Binder recognition of the iron-sulfur cluster insertion protein ErpA

A tyrosine on a short helix is the landmark of this site on ErpA, the iron-sulfur cluster insertion protein of a Deltaproteobacteria bacterium. Its side chain offers both an aromatic face and a hydroxyl group. A glutamate, a lysine and a leucine share the helix, with strands and loops nearby. The binder is a helical miniprotein of 87 residues. All structures and effects on binding described here come from computational prediction, and none from experiment.

Target sequence: MSLMTVTESAAQQIKRLLDQEGKTETHALRMKVVGGGCSGLQYQLAFDDRRRDEDSELESNGVRVLVDEKSALYLVGTTLDYVDTLMESGFKIQNPNAKSTCGCGQSFGA

Starting binder sequence: NRIRRVREIFKKYPSPHFEKFAERYPLDEEDELLNIINAAGQVAAKNPELRDKVREELLRLSGISEEDFEEHVSIVAKNYKAIEAAQ

Computed backbone of the complex, before any changes:
């Protein structure tokens, strides 16, 4: 059972950002759930070159992802997507067990 | 500190499943609300007899709406059951 999925669209954007920062060979995407946002929890996305013993590691569409065990309980079955429309652009996290979603706090540049 | 309060709640309503969870996933201040949600979700999944007793106290401690609290807790409870079933 895969912990979560990164769509091809999101993977392409992540690889582009890693290349822009020269981090392609050394960093993975870290996904974390932290306090904040309108519902009290929000997602945090960052690039991280450190893996801890507690981390779950996966690869989806060529992107390495790290998730700490506490966040993993919340993130099981989610999909990280990237949308680029006239109305909005940015990463979107889709949790099939969630009925409503506020935006997430993301630490990436544009 | 809300984590100290979480531990006080579980001294009053002991749960072996919560104790196993707390040993594996240290409850520290960095992720306070997530820790509260995970504790409530684990109880909802494994200790239905304690669910109502601890839920009200954890909800109050969380500082968020009941609607948001219950949605987050439901997510964790479902995932906890699914992870255990896969093992």
């Amino acid at each position: 059972m895969s912990l979560m999925t990164v769509t091809e669209s999101a993977a392409q954007q992540i690889k582009r950002l890693l290349d822009q920062e020269g981090k392609t060979e050394t960093h993975a995407l870290r996904m974390k759930v932290v306090g904040g946002g309108c519902s009290g929890l929000q997602y945090q996305l960052a690039f991280d070159d450190r893996r801890r013993d507690e981390d779950s590691e996966l690869e989806s569409n060529g992107v390495r992802v790290l998730v700490d065990e506490k966040s993993a309980l919340y993130l099981v079955g989610t999909t990280l997507d990237y949308v680029d429309t006239l109305m909005e652009s940015g990463f979107k996290i889709q949790n099939p067990n969630a009925k409503s979603t506020c935006g997430c706090g993301q630490s990436f540049g544009a | 500190n809300r984590i100290r309060r979480v531990r006080e709640i579980f001294k009053k309503y002991p749960s072996p499943h919560f104790e196993k969870f707390a040993e594996r996933y240290p409850l520290d201040e960095e992720d306070e609300l997530l820790n509260i949600i995970n504790a409530a979700g684990q109880v909802a999944a494994k200790n239905p007899e304690l669910r109502d007793k601890v839920r009200e106290e954890l909800l109050r401690l969380s500082g968020i709406s009941e609607e948001d609290f219950e949605e987050h807790v439901s997510i964790v409870a479902k995932n906890y059951k699914a992870i255990e079933a896969a093992q």

In the starting model, binder H72 and I75, on helix 5, lie against that tyrosine, target Y74. Binder R24 pairs with target E69, while the following loop and helix 3 gather around target K70. Mutations always refer to the binder. Each variant is made from and compared with the reference, the best design so far, which at first is the starting sequence.

1. N38D/I75L is a poorer predicted binder than the reference. On helix 3, binder N38 hydrogen bonds to the backbone of target K70, whereas D38 touches and hydrogen bonds to target Y74. An aspartate cannot donate a hydrogen bond as an amide can, which may explain the switch. Binder I75 rests on target Y74, N97 and A98, but the differently branched leucine keeps only Y74. Elsewhere, binder L34 gains contact with target Y74, while binder H72 loses its bond to that residue and binder D28 its salt bridge to target K70. Either mutation could be responsible, and neither is kept.

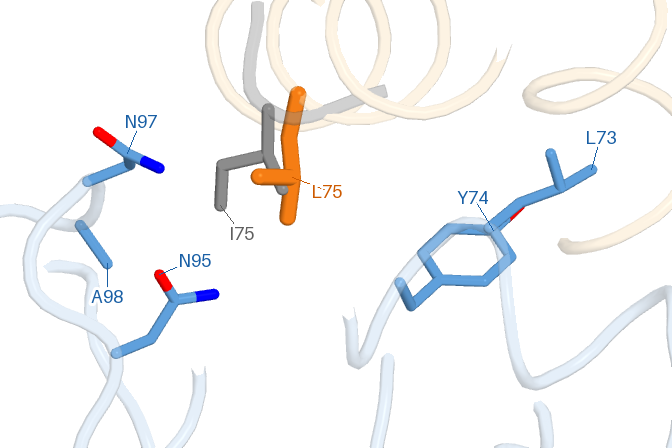
I75L near target Y74, N97 and A98, with the old side chain in gray, the new one in orange and target residues in blue. Here and below, any dashes link polar atoms that lie close in one sampled model; the text goes by what most predictions agree on, which may be fewer bonds.

2. With Y25Q/L34P, computed binding goes down. The ring of binder Y25, in the loop after helix 2, lies against target E69 and K70, and glutamine finds no lasting contact there. Binder L34 touches target V33 and K70; the proline touches target V34, L41, K70 and Y74 and makes a backbone hydrogen bond to Y74. Meanwhile, binder D28 and N35 lose their polar links to target K70, and binder H72 its bond to target Y74. The missing ring or a proline-induced shift of helix 3 may outweigh the new packing. The reference stands.

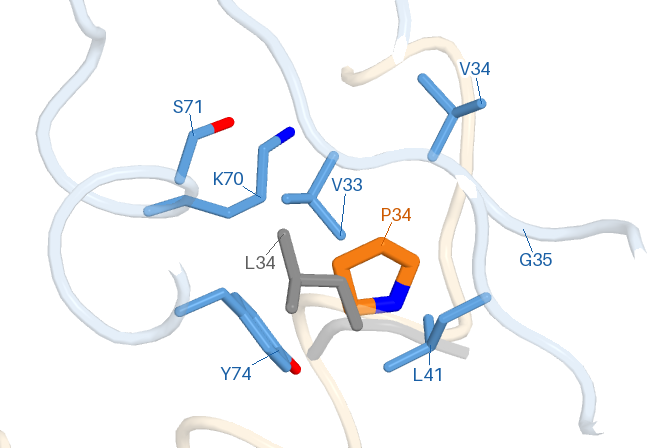
L34P among target V33, V34, L41, K70 and Y74.

3. Y25W/D31K/D68M/H72L is predicted to be strongly deleterious. In the reference, binder Y25 covers target E69 and K70, binder D31 forms a salt bridge with target K32, and binder D68 touches target S39. Binder H72 hydrogen bonds to target Y74 and the backbone of target S39. The variant cannot be placed reliably, so its contacts are unknown. Charge reversal beside target K32 and removal of the histidine's polar groups are plausible costs, but they cannot be separated. The set is discarded.

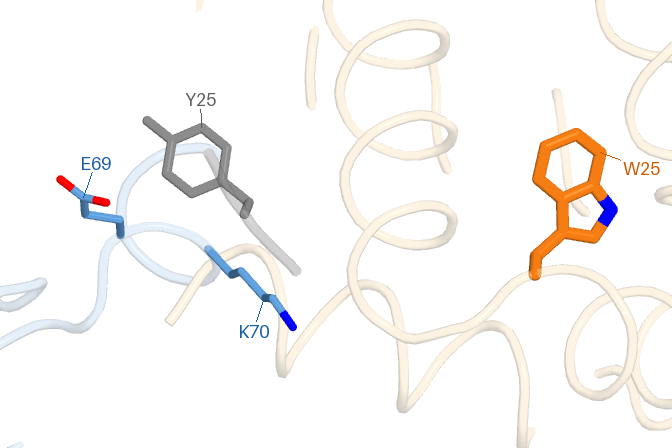
Y25W beside target E69 and K70, with the variant laid onto the earlier design's pose.

4. D28Y is predicted to be neutral. The loop aspartate forms a salt bridge with target K70, which the tyrosine only grazes, and binder N35 also loses its hydrogen bond to that lysine. In return, binder L34 gains packing on target Y74 and binder H72 a bond to target S39. The salt bridge seems dispensable here, perhaps because exposed ion pairs compete with water. The reference keeps D28.

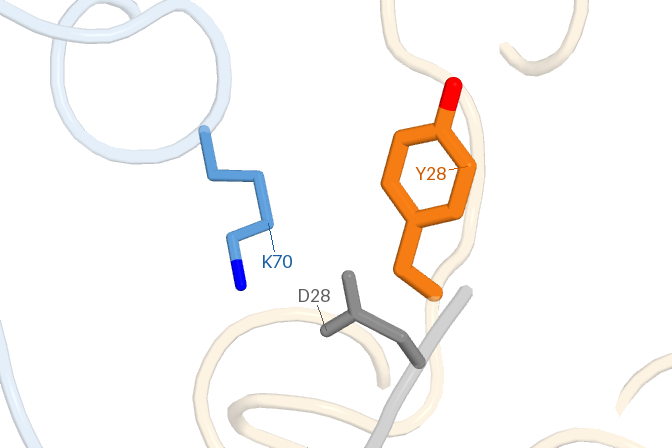
D28Y next to target K70.

5. Y25H leaves predicted affinity about where it was. Histidine preserves the tyrosine's packing on target E69 and K70 and adds a hydrogen bond to E69, although the salt bridge from binder D28 to target K70 disappears. A smaller ring can apparently cover the same stretch of these long side chains. With no clear gain, Y25 stays.

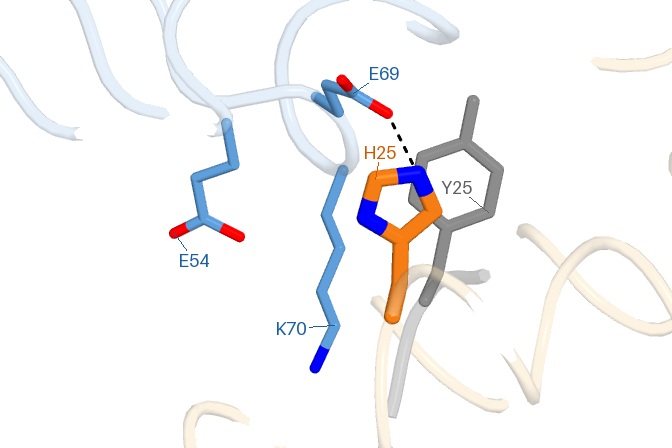
Y25H with target E54, E69 and K70.

6. Computed binding goes down with H72L alone. The histidine touches target L41 and Y74 while hydrogen bonding to Y74 and the backbone of target S39. Leucine retains only the L41 contact. Binder L34, I37 and N38 pick up contacts with target Y74, and N38 gives up its bond to the backbone of target K70. The result suggests that this spot suits a ring with polar atoms better than a purely hydrophobic side chain. H72 is retained.

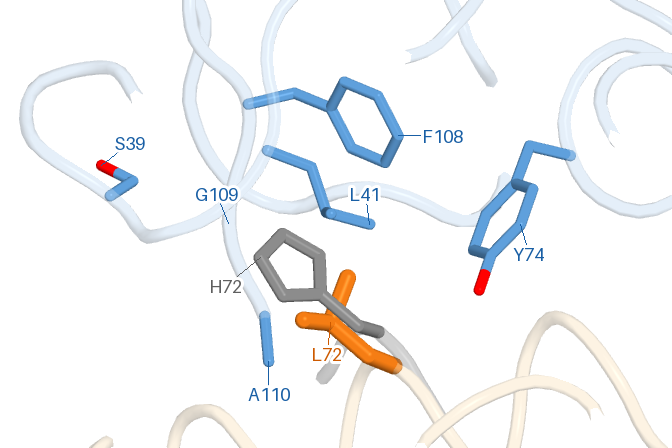
H72L near target S39, L41 and Y74.

7. A22V is a better predicted binder. Neither alanine nor valine at this helix 2 position makes persistent contact with the target. Elsewhere, binder H72 adds a hydrogen bond to target S39, and binder Y80 comes to rest on target L73. The larger side chain may adjust packing within the binder, although the contacts do not establish how. This variant becomes the reference.

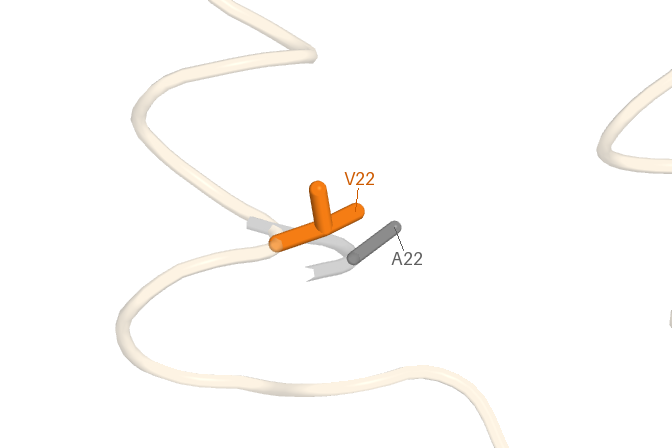
A22V, with no target residue close enough to be drawn.

8. Predicted affinity is higher for R5E/D31N/N38L/E71R. Binder position 5, on helix 1, has no stable target contact before or after. Binder N31 gives up the aspartate's salt bridge with target K32, instead touching target V34 and hydrogen bonding to the backbone of target V33 and G35. An amide, being both donor and acceptor, is well suited to exposed backbone. Binder L38 loses the asparagine's bond to the backbone of target K70 but lies against that lysine and target L73, a reasonable setting for a hydrocarbon side chain. At binder position 71, backbone bonds to target K99 and S100 give way to one with target A110. No single mutation can be credited, and all four are carried forward.

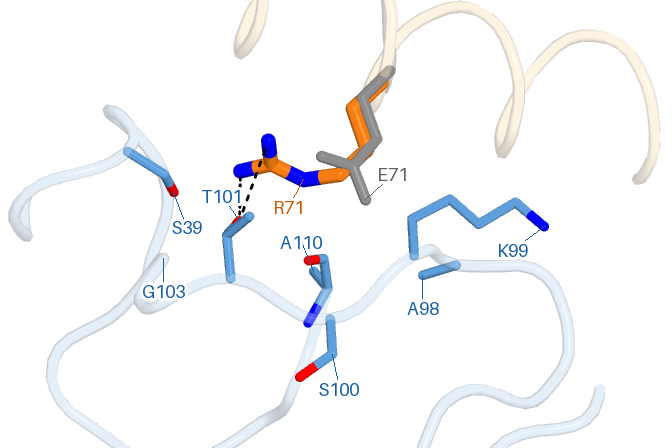
E71R with target S39, A98, K99, S100 and A110.

9. P26V/L34H/N35A/D68S is a much poorer predicted binder. Three of these positions address target K70 in the reference: binder P26 through a backbone hydrogen bond, binder L34 through packing, and binder N35 through both packing and a hydrogen bond. Binder L34 also touches target V33, and binder D68 touches target S39. No trustworthy binding geometry emerges for the variant. Disturbing several neighbors of the lysine at once may be the cause, but this is an inference. The reference is unchanged.

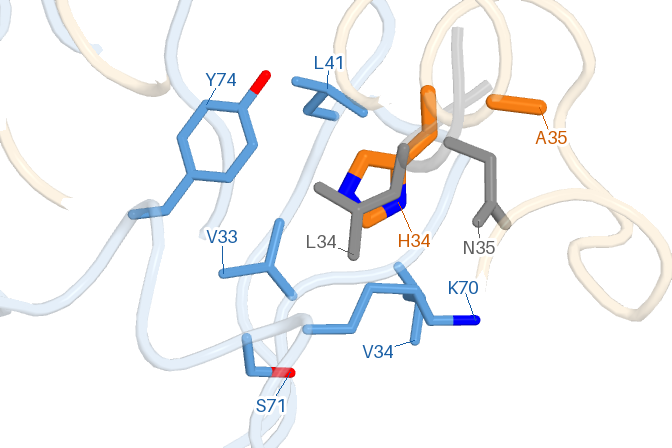
L34H and N35A near target V33, V34, K70 and Y74.

10. A44K/R51Y is predicted to be beneficial. The positions lie on binder helices 3 and 4, and neither holds a steady contact with the target before or after mutation. The only change at the interface is that binder N79 stops packing against target L73, which does not explain the gain. An effect on the binder's own fold is possible. Both mutations enter the reference.

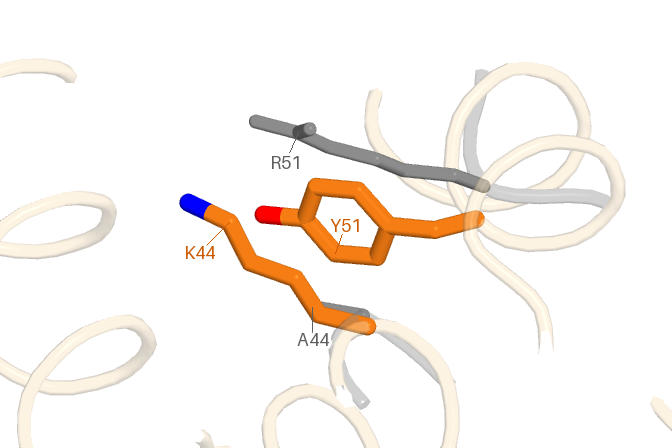
A44K and R51Y, with no target residue near enough to be shown.

11. With R71T/N79W, computed binding goes down sharply. Binder R71 only brushes the target in the current reference, and threonine makes no regular contact. Binder N79 hydrogen bonds to the backbone of target L73 and Y74 and touches target V76; tryptophan keeps only the V76 contact. Binder F21 also leaves target L73, and binder H72 loses a bond to target S39. A bulky ring may fit badly where a small amide meets the backbone, though the threonine could contribute. Neither is adopted.

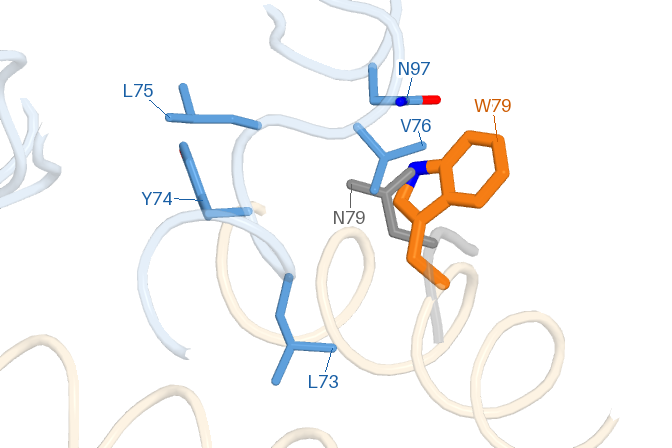
N79W beside target L73, Y74, V76 and N97.

12. L27Y is predicted to be very harmful. Both leucine and tyrosine at this loop position make only glancing contact with target K70, and no other contact changes, so the interface does not account for the loss. The leucine may help shape the loop that presents binder Y25, P26 and D28. It stays in the reference.

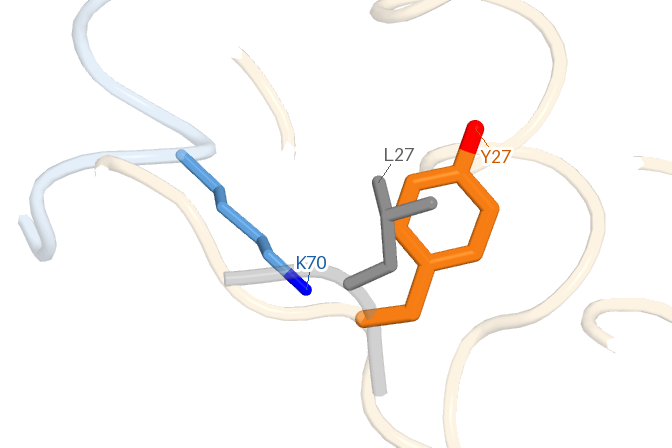
L27Y near target K70.

13. Predicted affinity is far lower for R24Q/Y25S/D28Y/R71W. Binder R24 loses its salt bridge with target E69, and binder D28 its salt bridge with target K70. Serine at binder position 25 retains none of the tyrosine's packing on target E69, K70 and L73. Binder W71 settles on target A98, but binder F21 leaves target L73 and binder N31 loses its bond to the backbone of target G35. D28Y alone is neutral in an earlier background, so the other mutations, or the combined loss of contacts along the target helix, are likelier causes. The variant is set aside.

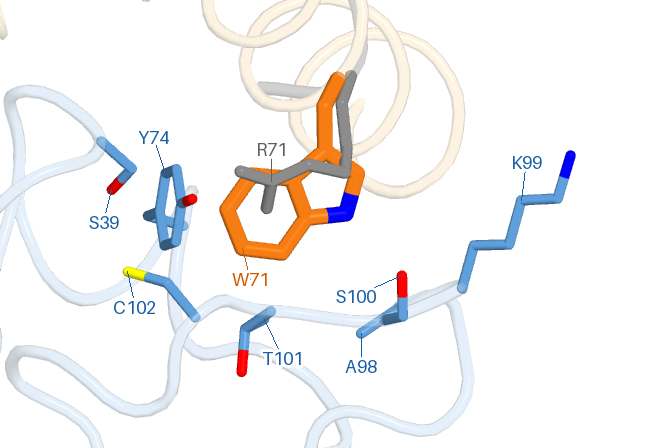
R71W with target S39, Y74, A98, K99 and S100.

14. N31E/K78R is predicted to be harmless, with no clear benefit. Binder E31 keeps the contact with target V34 and the bond to the backbone of target G35, but not the bond to target V33. On helix 5, binder K78 touches and hydrogen bonds to target N97, whereas arginine lies against target P96. Binder L34 also loses contact with target K70. These edge positions seem to tolerate other polar residues, unless the two effects cancel. N31 and K78 remain.

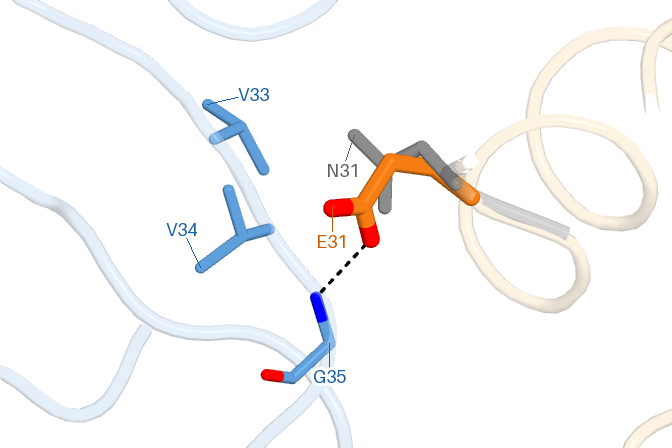
N31E beside target V33, V34 and G35.

15. L27Y/N79Y is a far poorer predicted binder. Binder Y27 loses even the leucine's faint contact with target K70. Binder Y79 rests on target L73 and V76 but lacks the asparagine's backbone hydrogen bonds. Binder F21 loses contact with target L73, and binder D28 its salt bridge with target K70. Because L27Y alone causes a large predicted loss, the effect of N79Y is unresolved. Both are dropped.

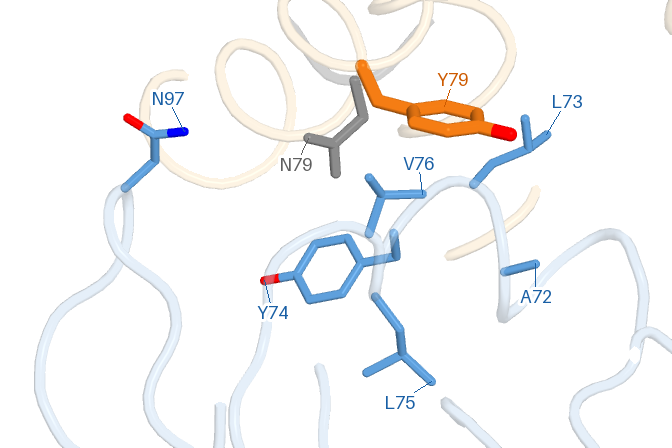
N79Y among target L73, Y74, V76 and N97.

16. Computed binding is essentially unchanged by N79S. Serine keeps the hydrogen bond to the backbone of target L73 and the contact with target V76, losing only the bond to the backbone of target Y74. A small hydrogen-bonding side chain appears sufficient here. The reference retains N79.

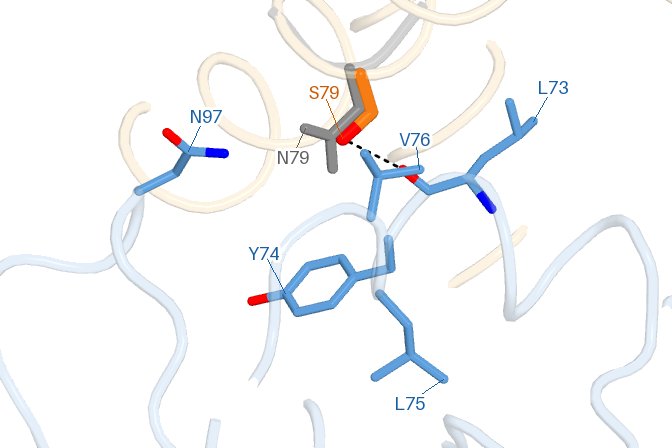
N79S with target L73, Y74 and V76.

The best design overall is variant 10, which carries R5E/A22V/D31N/N38L/A44K/R51Y/E71R. It is a far better predicted binder than the starting design, and its interface is modelled with confidence.

Final binder sequence: NRIREVREIFKKYPSPHFEKFVERYPLDEENELLNIILAAGQVKAKNPELYDKVREELLRLSGISEEDFERHVSIVAKNYKAIEAAQ

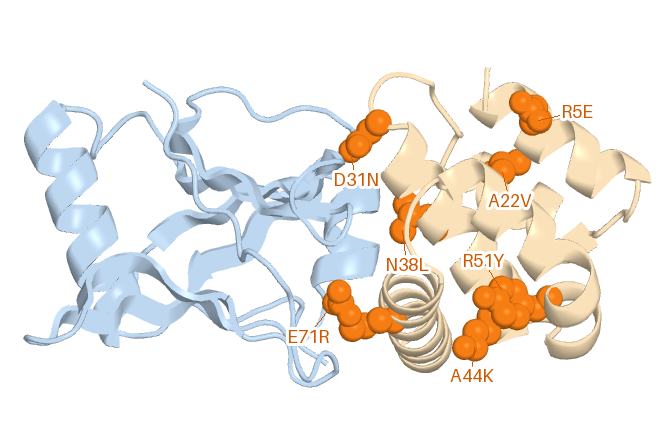
The whole final complex, with the target in pale blue, the binder in pale orange and side chains that differ from the start as orange spheres.

The predictions favor a binder that surrounds the target helix from E69 to Y74. At target Y74, they favor histidine at binder position 72, which also bonds to target S39, with binder I75 packed alongside. Target E69 and K70 are met by a ring at binder position 25, either tyrosine or histidine, supported by binder R24, P26, L34 and N35; the salt bridge from binder D28 appears optional. Hydrophobic binder F21 and L38 cover target L73, and binder I83 covers target V76. Exposed target backbone is met by polar side chains, with asparagine or serine at binder position 79 and asparagine or possibly glutamate at 31.

The clearest mutations to avoid are H72L and L27Y. Large aromatics at binder position 79, proline or histidine at 34, and combined removal of the contacts to target E69 and K70 are also suspect, though each appears only alongside other changes. Finally, the predictions favor V22 and the K44/Y51 pair in the binder, so positions that make no steady contact with the target deserve attention too.